Student: How does a small protein grip a site that mixes acidic side chains with aromatic rings, amides and a proline? Burying such groups costs them their water, so each needs a suitable partner. The target is a bacterial muramidase, and the binder is a 69-residue minibinder.

Target sequence: MAINTVIDLSHHNASPNFVQAAAGGITGVLHKATEGLDYVDPEYAVRRGPAQAAGLMWGAYHFGTGDDPVAQADHFLQTIGPDNAGMLLVLDFEENPNNSSMTLDQARAFVSRIQDQAGRWPGLYSGNYIKQLLGDQKDPVLALCWFWLAQYGSTAVVPPNWSGWTLWQYTDGVNGPQPHTAPGIGPCDRDQYFGEADALRVFWLNGGA

Starting binder: LEFLKLFDEKQQKIFFEKLNKRLKNKRKIIFFDIFLIDKKGELMKIEISREKSDEGVKIDFLLEPYRPR

Folding the sequences together gives this model.
């Protein structure tokens, strides 16, 4: 069973109304925090408080680049702050057409640094990039991360490195199955969780452990 | 490929060069992206999968504007 009460956002989503989103059935928000060595999403800090005040669970993601992966993990953790035990933490692992892309070696180093510093493995968000790089091969380090699939079709295709997806970003607000919108948010990335609402709360509030 | 009308001849050449290079991979199923600039100057992402079976080769394309997450 899967539920579709998770959305993910960045500064690209204008003027979210978290009270309306919560009233409309959204229960969790993953928000871009950082990218590379020094970028901070300008909406991360100002949106966390209002989202949590509206009763939404809060998580953060980092967009990986081909720069030093330990420095990137430290930048991510410094930006989100020490009060992060009840948050999902995610590495966004995608090909970067504008700069150098994070490699598999760098992804392993990033997620290992998160585990060392935050005490748990982050999620790994990816789509065609992880499938392209791994194919059918197993990566025992990345397998410790829970998998967040990006795929906007009717059928989820999960690399055999994972037994299944934990989150499935099934739409970007335009492509993929309905619904494409969320109350108070409009068109946005929407995610399914593989489980029931009680299981999602336990998973999220334990930081994805 | 109707989406190719969004791109000029230079970009279409880049598309086929990158596509043909990736299609040399002999695995049953492969996944990759191709990035192009459309006629309006927008960066576009084409998500691609190719599956080989006894019935032939199936290639799926999904075109979307590129936004870093």
């Amino acid at each position: 069973m899967a539920i579709n009460t998770v959305i993910d956002l960045s500064h690209h989503n204008a003027s979210p109304n978290f009270v309306q989103a919560a009233a409309g059935g959204i229960t969790g928000v993953l928000h871009k925090a950082t990218e590379g060595l020094d970028y901070v999403d300008p909406e991360y800090a100002v949106r966390r408080g209002p989202a949590q005040a509206a009763g939404l669970m809060w998580g953060a993601y980092h967009f990986g680049t081909g720069d030093d992966p330990v420095a990137q993990a430290d930048h991510f953790l410094q930006t989100i702050g020490p009060d992060n035990a009840g948050m999902l933490l995610v590495l966004d692992f995608e090909e970067n057409p504008n700069n150098s892309s994070m490699t598999l070696d760098q992804a392993r180093a990033f997620v290992s640094r998160i585990q060392d510093q935050a005490g748990r493995w982050p999620g790994l968000y990816s789509g065609n990039y992880i499938k392209q790089l791994l194919g059918d091969q197993k990566d025992p380090v990345l397998a410790l991360c829970w998998f967040w699939l990006a795929q906007y079709g009717s059928t989820a295709v999960v690399p055999p490195n994972w037994s299944g997806w934990t989150l499935w970003q099934y739409t970007d607000g335009v492509n993929g199955p309905q619904p494409h919108t969320a109350p108070g948010i409009g068109p946005c990335d929407r995610d399914q969780y593989f489980g029931e609402a009680d299981a999602l709360r336990v998973f999220w509030l334990n930081g994805g452990a | 490929l109707e989406f190719l009308k969004l791109f000029d001849e230079k970009q279409q050449k880049i598309f086929f060069e990158k596509l043909n290079k990736r299609l040399k991979n002999k695995r049953k199923i492969i996944f990759f992206d191709i990035f192009l600039i459309d006629k309006k100057g927008e960066l576009m992402k084409i998500e691609i999968s190719r599956e080989k079976s006894d019935e032939g080769v199936k290639i799926d394309f999904l075109l979307e504007p590129y936004r870093p997450r």

Tutor: Every structure and every effect on binding here is predicted by a model, and none is measured. Changes are always to the binder, and each design is compared with the parent, the best one so far.

Student: Take Leu62Asp, Tyr66Lys and Arg69Ile together. Leu62, in strand 3, rests on target Tyr152 and Asn175. In the tail, Tyr66 covers target Pro97, while Arg69 pairs with target Asp189 and makes a backbone hydrogen bond to target Lys32.

Tutor: Computed binding goes down sharply, and no reliable pose emerges. Charging two packing residues and removing a salt bridge could each hurt, but their shares can't be separated.

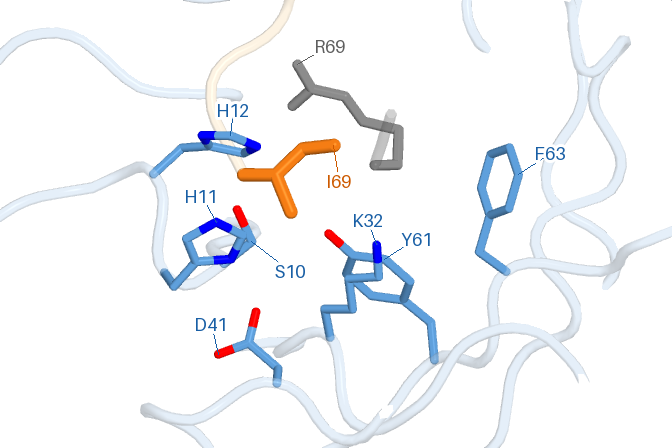
Arg69Ile overlaid on the parent's pose near target His11, His12 and Lys32, with the old side chain gray, the new one orange and target residues blue. The close-ups each come from a single predicted structure, whose polar contacts are dashed; the description keeps to bonds found in a majority of the models.

Student: What about Lys26Pro? Lys26 sits in a loop with no lasting target contact.

Tutor: The modelled interaction gets stronger, and this becomes the parent. The proline makes no lasting contact either, though binder Arg69 gains a hydrogen bond to target Tyr125. Proline may stiffen the loop leading into strand 1.

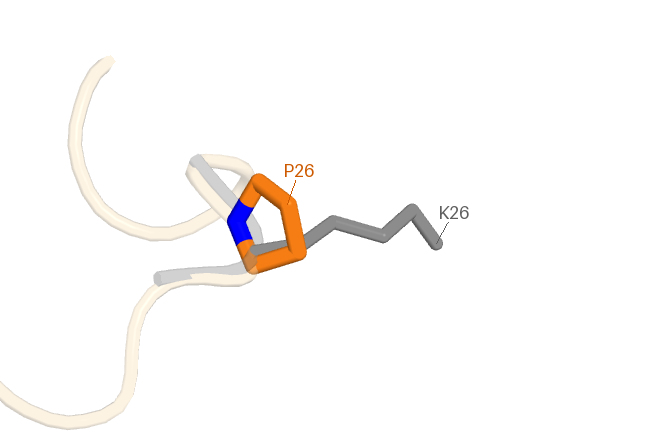
Lys26Pro, with no target residue close enough to draw.

Student: And Arg22Met, Glu47Ala and Leu62Ile? Arg22, in helix 2, grazes target Gln132. Glu47, in strand 2, brushes target Asn128 and Tyr152, and Leu62 has its packing on Tyr152 and Asn175.

Tutor: The set is predicted to be strongly deleterious, with no dependable pose. Isoleucine branches closer to the backbone than leucine and might fit poorly, but either other change could be responsible.

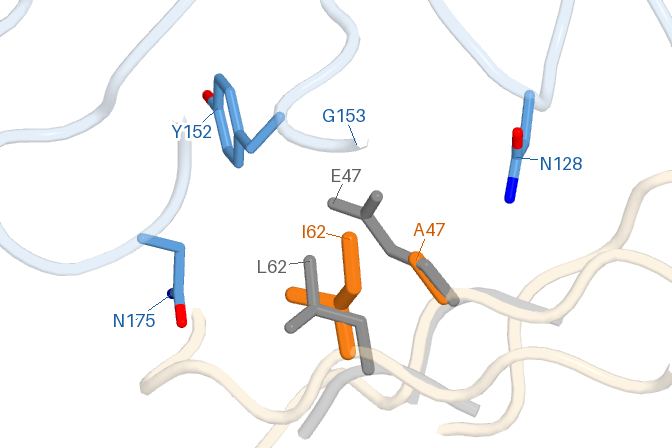
Leu62Ile and Glu47Ala by target Asn128, Tyr152 and Asn175.

Student: How does Asp33Asn do? Asp33, in strand 1, hydrogen-bonds to target Asn128 and lies near the like charge of target Glu95.

Tutor: Computed binding goes down. The amide hydrogen-bonds to both Glu95 and Asn128, which looks attractive, so the local contacts don't explain it. Elsewhere, binder Arg69 loses a hydrogen bond to target Tyr152.

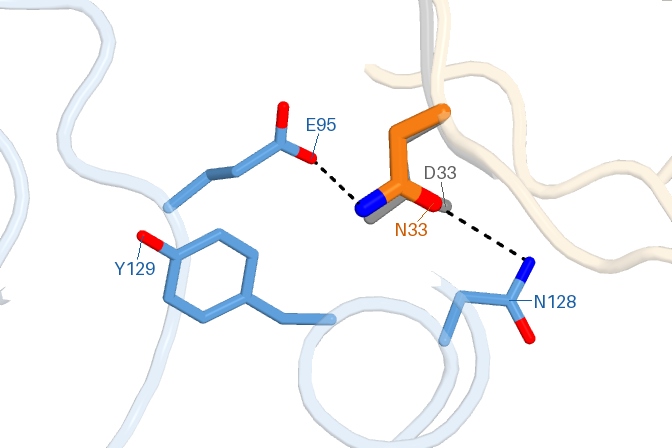
Asp33Asn by target Glu95, Asn128 and Tyr129.

Student: Suppose Arg22Trp replaces the arginine that skims target Gln132.

Tutor: That is computed to be unfavorable. The indole does lie against Gln132, so added contact isn't enough. Perhaps this peripheral spot leaves too much of the ring exposed.

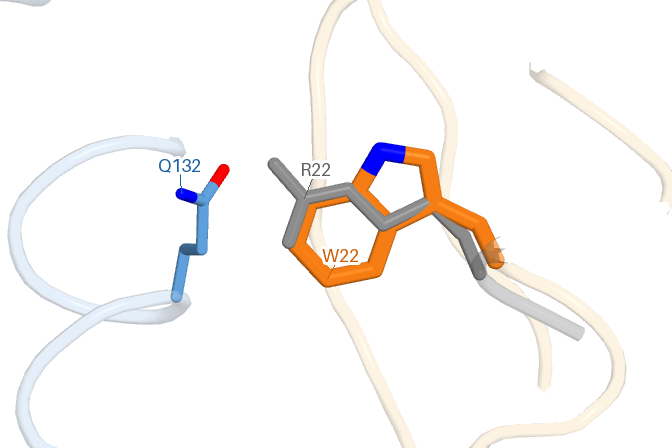
Arg22Trp beside target Gln132.

Student: What if Asp33Asn comes with Ile48Val and Glu64Gln? Asp33 is still by target Glu95 and Asn128. Ile48, in strand 2, bonds to Asn128 through its backbone, and Glu64, in strand 3, sits near the like charge of target Asp172.

Tutor: Together they are predicted to be beneficial, and all three carry forward. Asn33 bonds to Glu95 and Asn128, Val48 keeps the backbone bond, and Gln64 lightly touches target Tyr152, Asp172 and Asn175. Binder Arg67 now leans on target His12. Easing repulsion at Asp172 is a plausible reason. Since Asp33Asn alone is computed to be unfavorable, the gain apparently needs at least one of its companions.

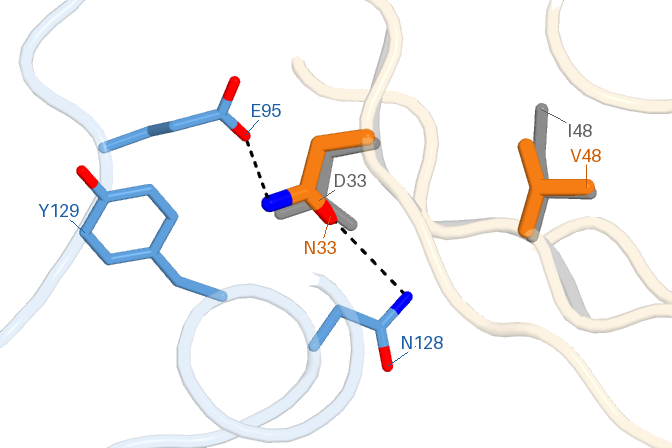
Asp33Asn and Ile48Val by target Glu95, Asn128 and Tyr129.

Student: Consider Arg22Leu, Gln64Phe and Arg67Lys. Arg22 and Gln64 have those light contacts, while Arg67, in the tail, lies on target His12 and forms a salt bridge with target Asp189.

Tutor: The modelled interaction gets much weaker. Phe64 packs against target Tyr152, but Leu22 has no stable partner and Lys67 only grazes target Asp172. Binder Leu62 comes off target Asn175, although binder Arg69 gains a salt bridge to target Asp92. Lysine lacks arginine's flat end, which may matter at His12, but no single change is isolated.

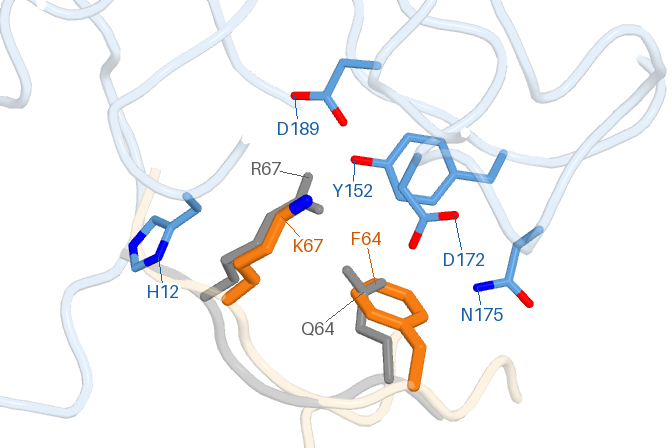
Gln64Phe and Arg67Lys among target His12, Tyr152, Asp172 and Asp189.

Student: What of Phe31Tyr, Phe32Ile and Pro68Asp? In strand 1, Phe31 lies against target Asn128, Lys131 and Val157, and the Phe32 backbone bonds to Asn128. The backbone of Pro68, in the tail, bonds to target His12.

Tutor: Computed binding falls a long way. Both backbone bonds survive, but Tyr31 no longer reaches Val157. Binder Glu47 settles against Asn128, and binder Lys45 loses its salt bridge to target Glu94. The strands may have shifted, though which change is responsible is unclear.

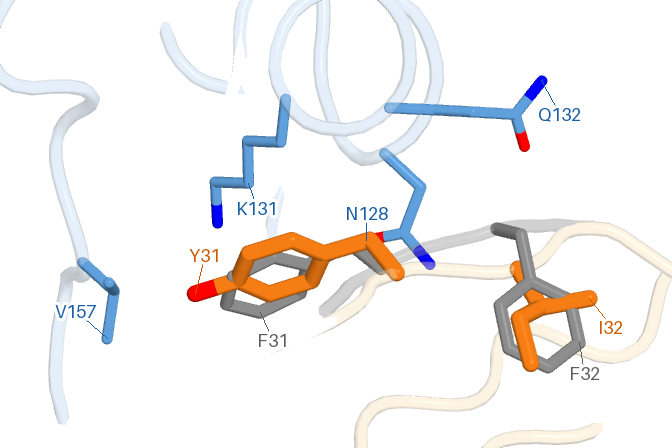
Phe31Tyr and Phe32Ile by target Asn128, Lys131, Gln132 and Val157.

Student: And Phe32Gly alone, where the contact with target Asn128 is through the backbone?

Tutor: It is computed to be highly unfavorable. The backbone bond stays, yet binder Lys45 parts from target Glu94 and binder Arg67 leaves target His12, while Arg69 picks up target Asp92. The phenyl ring probably supports the binder's own fold, and flexible glycine would loosen the strand.

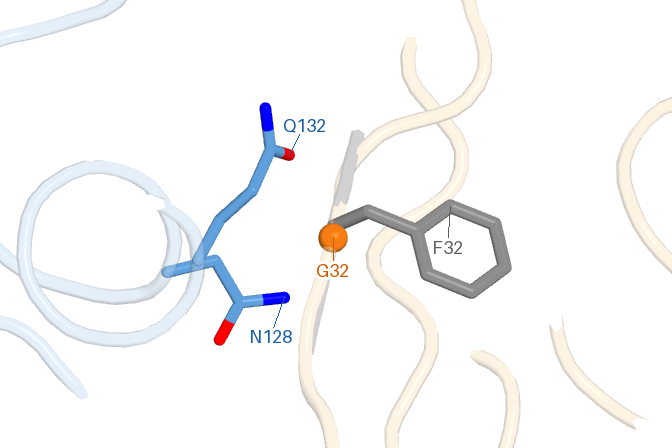
Phe32Gly near target Asn128 and Gln132.

Student: How about Phe35Tyr, Leu43Asp and Gln64Tyr? Phe35, in strand 1, covers target Glu95 and Pro97. Leu43, in strand 2, also meets Pro97, and Gln64 skims target Tyr152, Asp172 and Asn175.

Tutor: The combination is predicted to be neutral, so the parent stays. Tyr35 keeps the packing and adds a hydrogen bond to Glu95, Tyr64 rests on Tyr152, and Asp43 merely brushes target Asn98. Gains and losses may cancel.

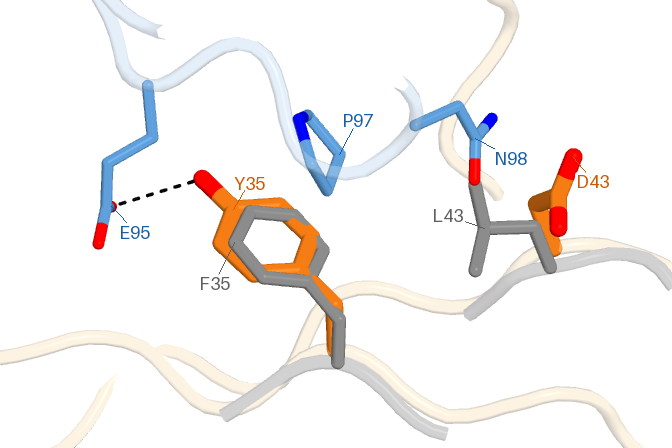
Phe35Tyr and Leu43Asp by target Glu95, Pro97 and Asn98.

Student: What does Arg67Tyr do to the arginine's contacts with target His12 and Asp189?

Tutor: Computed binding stays about level, and the change isn't kept. Tyrosine still lies on His12 but has no salt bridge. That suggests a flat group against the histidine matters more than the charge.

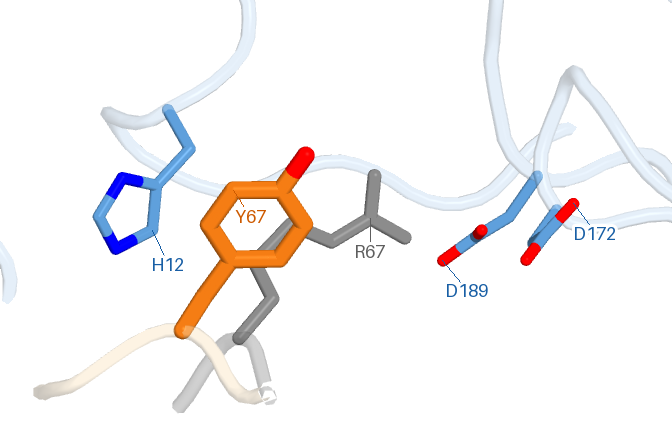
Arg67Tyr near target His12, Asp172 and Asp189.

Student: And Pro65Lys? Pro65, in strand 3, has no persistent target contact.

Tutor: This is computed to be favorable and becomes the parent. Lys65 finds no steady partner, but binder Pro68 now nestles against target His12. Removing proline may let the tail settle, or positive charge may suit this acidic neighborhood.

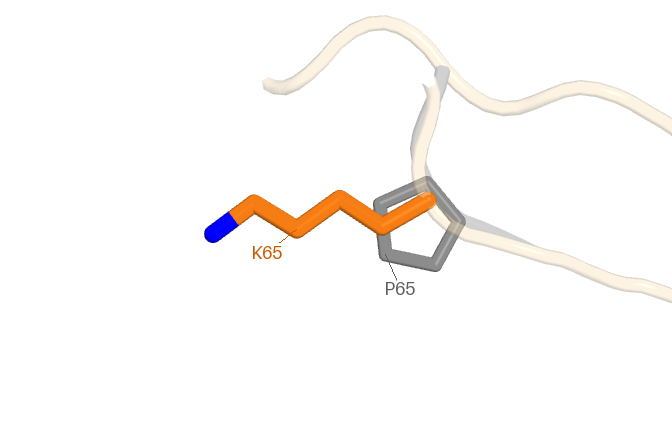
Pro65Lys, with no target residue near enough to show.

Student: What happens with Phe31Lys? In this parent, the ring lies on target Asn128 and Lys131.

Tutor: The modelled interaction gets far weaker, and no trustworthy pose is found. A likely cause is trading a broad nonpolar face for a positive charge beside Lys131.

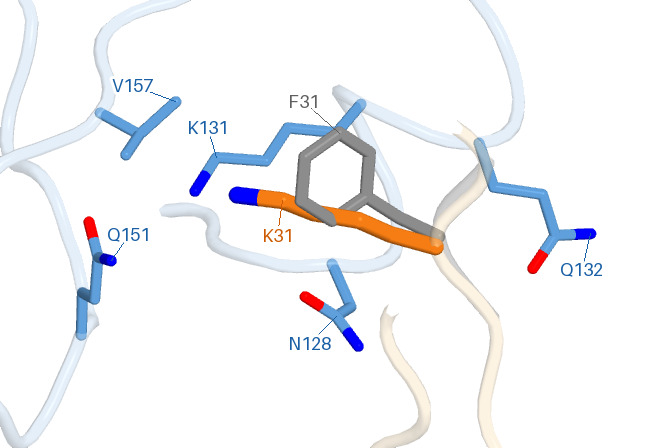
Phe31Lys overlaid on the parent's pose by target Asn128, Lys131 and Val157.

Student: Take Phe35Leu, at the ring covering target Glu95 and Pro97.

Tutor: Computed binding drops steeply. Leucine hardly reaches Pro97. Binder Asn33 gains contact with Glu95 and Asn128, and Arg69 pairs with target Asp8, but binder Arg27, Lys45 and Arg67 lose hold of target Asp136, Glu94 and His12, respectively. Hydrophobicity alone seems insufficient, as aromatic faces stack particularly well on proline.

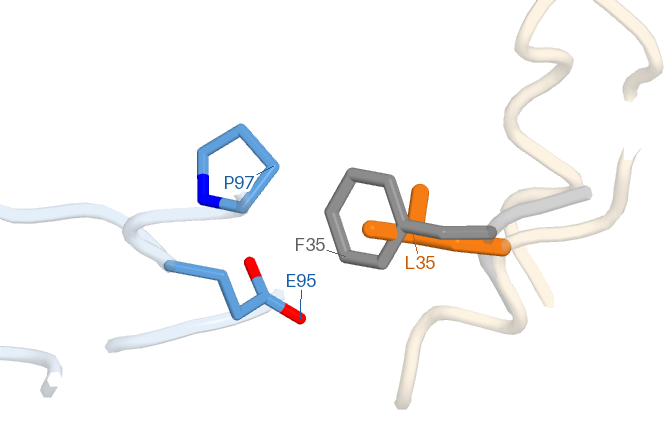
Phe35Leu by target Glu95 and Pro97.

Student: And Leu43Ile, which also sits against target Pro97?

Tutor: The modelled interaction is essentially unchanged, so the parent stands. Isoleucine keeps that packing, and binder Arg67 adds a hydrogen bond to the backbone of target Asp172. Exact shape seems less important here.

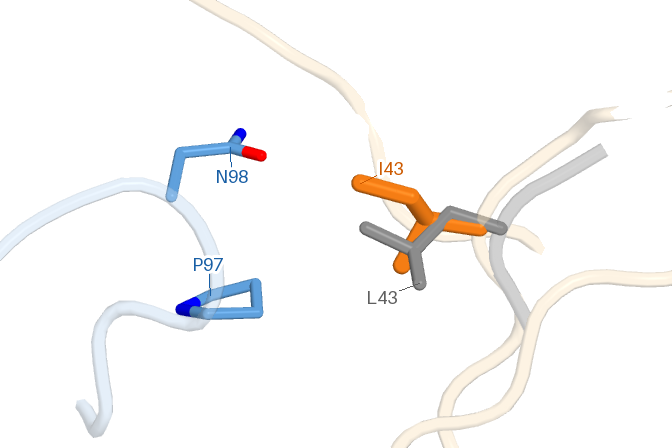
Leu43Ile by target Pro97 and Asn98.

Student: What about Phe35Asp, again at the ring on target Glu95 and Pro97?

Tutor: It is predicted to be severely deleterious. The packing disappears and a negative charge sits near Glu95. Despite some new contacts, such as binder Phe31 on target Val157, the binder's Lys45 salt bridge and Arg67 packing are lost. As with leucine, the missing ring is the likely problem, with repulsion on top.

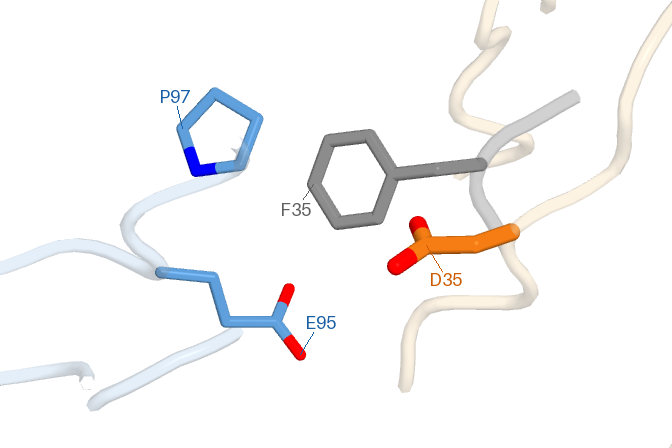
Phe35Asp by target Glu95 and Pro97.

Student: How does Leu62Tyr fare, where leucine rests on target Tyr152 and Asn175?

Tutor: The modelled interaction gets weaker. Tyrosine keeps Tyr152 but exchanges Asn175 for target Gly153. The tail forms new hydrogen bonds, while binder Arg67 loses target Asp189 and Pro68 loses target His12. The larger ring may push strand 3 and the tail out of place.

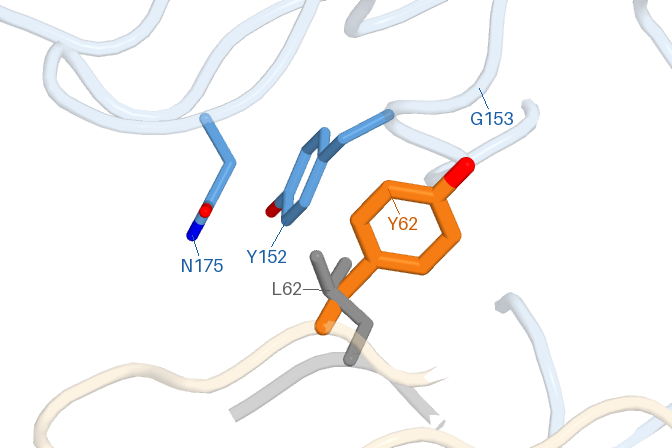
Leu62Tyr by target Tyr152, Gly153 and Asn175.

Student: And Phe32Val, Asn33Val and Arg69Phe? The Phe32 backbone bonds to target Asn128, and Asn33 bonds to target Glu95. Arg69 now makes backbone bonds to target His11 and His12, lies on target Glu35 and Tyr39, and forms a salt bridge with that glutamate.

Tutor: Computed binding goes down heavily, leaving no credible pose. Valine and phenylalanine side chains can't supply those polar bonds, and position 32 loses its ring, so any of the three could contribute.

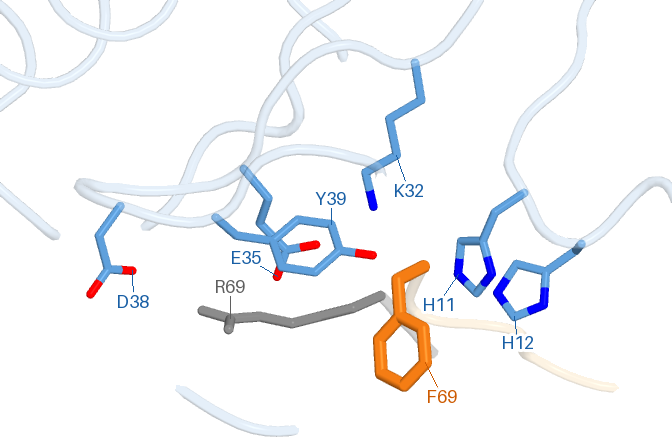
Arg69Phe overlaid on the parent's pose near target His11, His12, Glu35 and Tyr39.

Student: Which design is best overall?

Tutor: The one carrying Lys26Pro, Asp33Asn, Ile48Val, Glu64Gln and Pro65Lys. Its modelled interaction is much stronger than the starting binder's, and its interface is confidently predicted.

Final binder: LEFLKLFDEKQQKIFFEKLNKRLKNPRKIIFFNIFLIDKKGELMKIEVSREKSDEGVKIDFLLQKYRPR

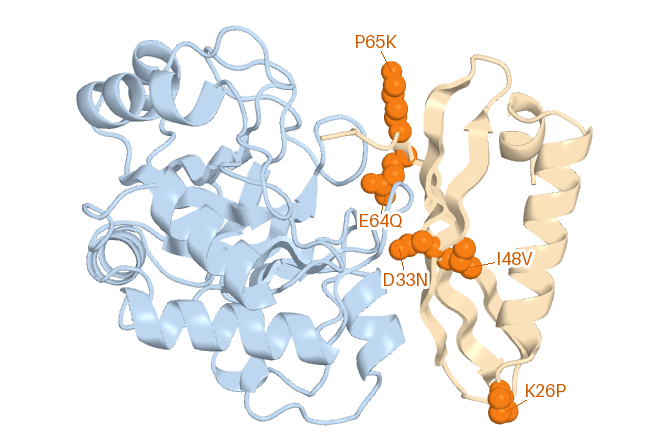
The whole final complex, with the target pale blue, the binder pale orange and the changed side chains as orange spheres.

Student: So what does this target want from a binder?

Tutor: The predictions favor aromatic rings on strand 1: Phe31 against target Asn128 and Lys131, Phe35 over target Glu95 and Pro97, and Phe32, probably as internal support. Binder positions 32 and 48 offer backbone bonds to Asn128. Leucine is preferred to tyrosine at 62, against target Tyr152 and Asn175, while 43 accepts leucine or isoleucine beside Pro97, which binder Tyr66 also covers. Position 67 suits a flat side chain, arginine or tyrosine, on target His12.

Around that core, binder Arg27, Lys45 and Arg69 pair with target Asp136, Glu94 and Glu35, though none is tested alone. Amides at 33 and 64 are favored as a package with Val48, and Pro26 and Lys65 seem to help indirectly. The predictions argue against lysine at 31, glycine at 32, leucine or aspartate at 35, and extra bulk at 22 or 62.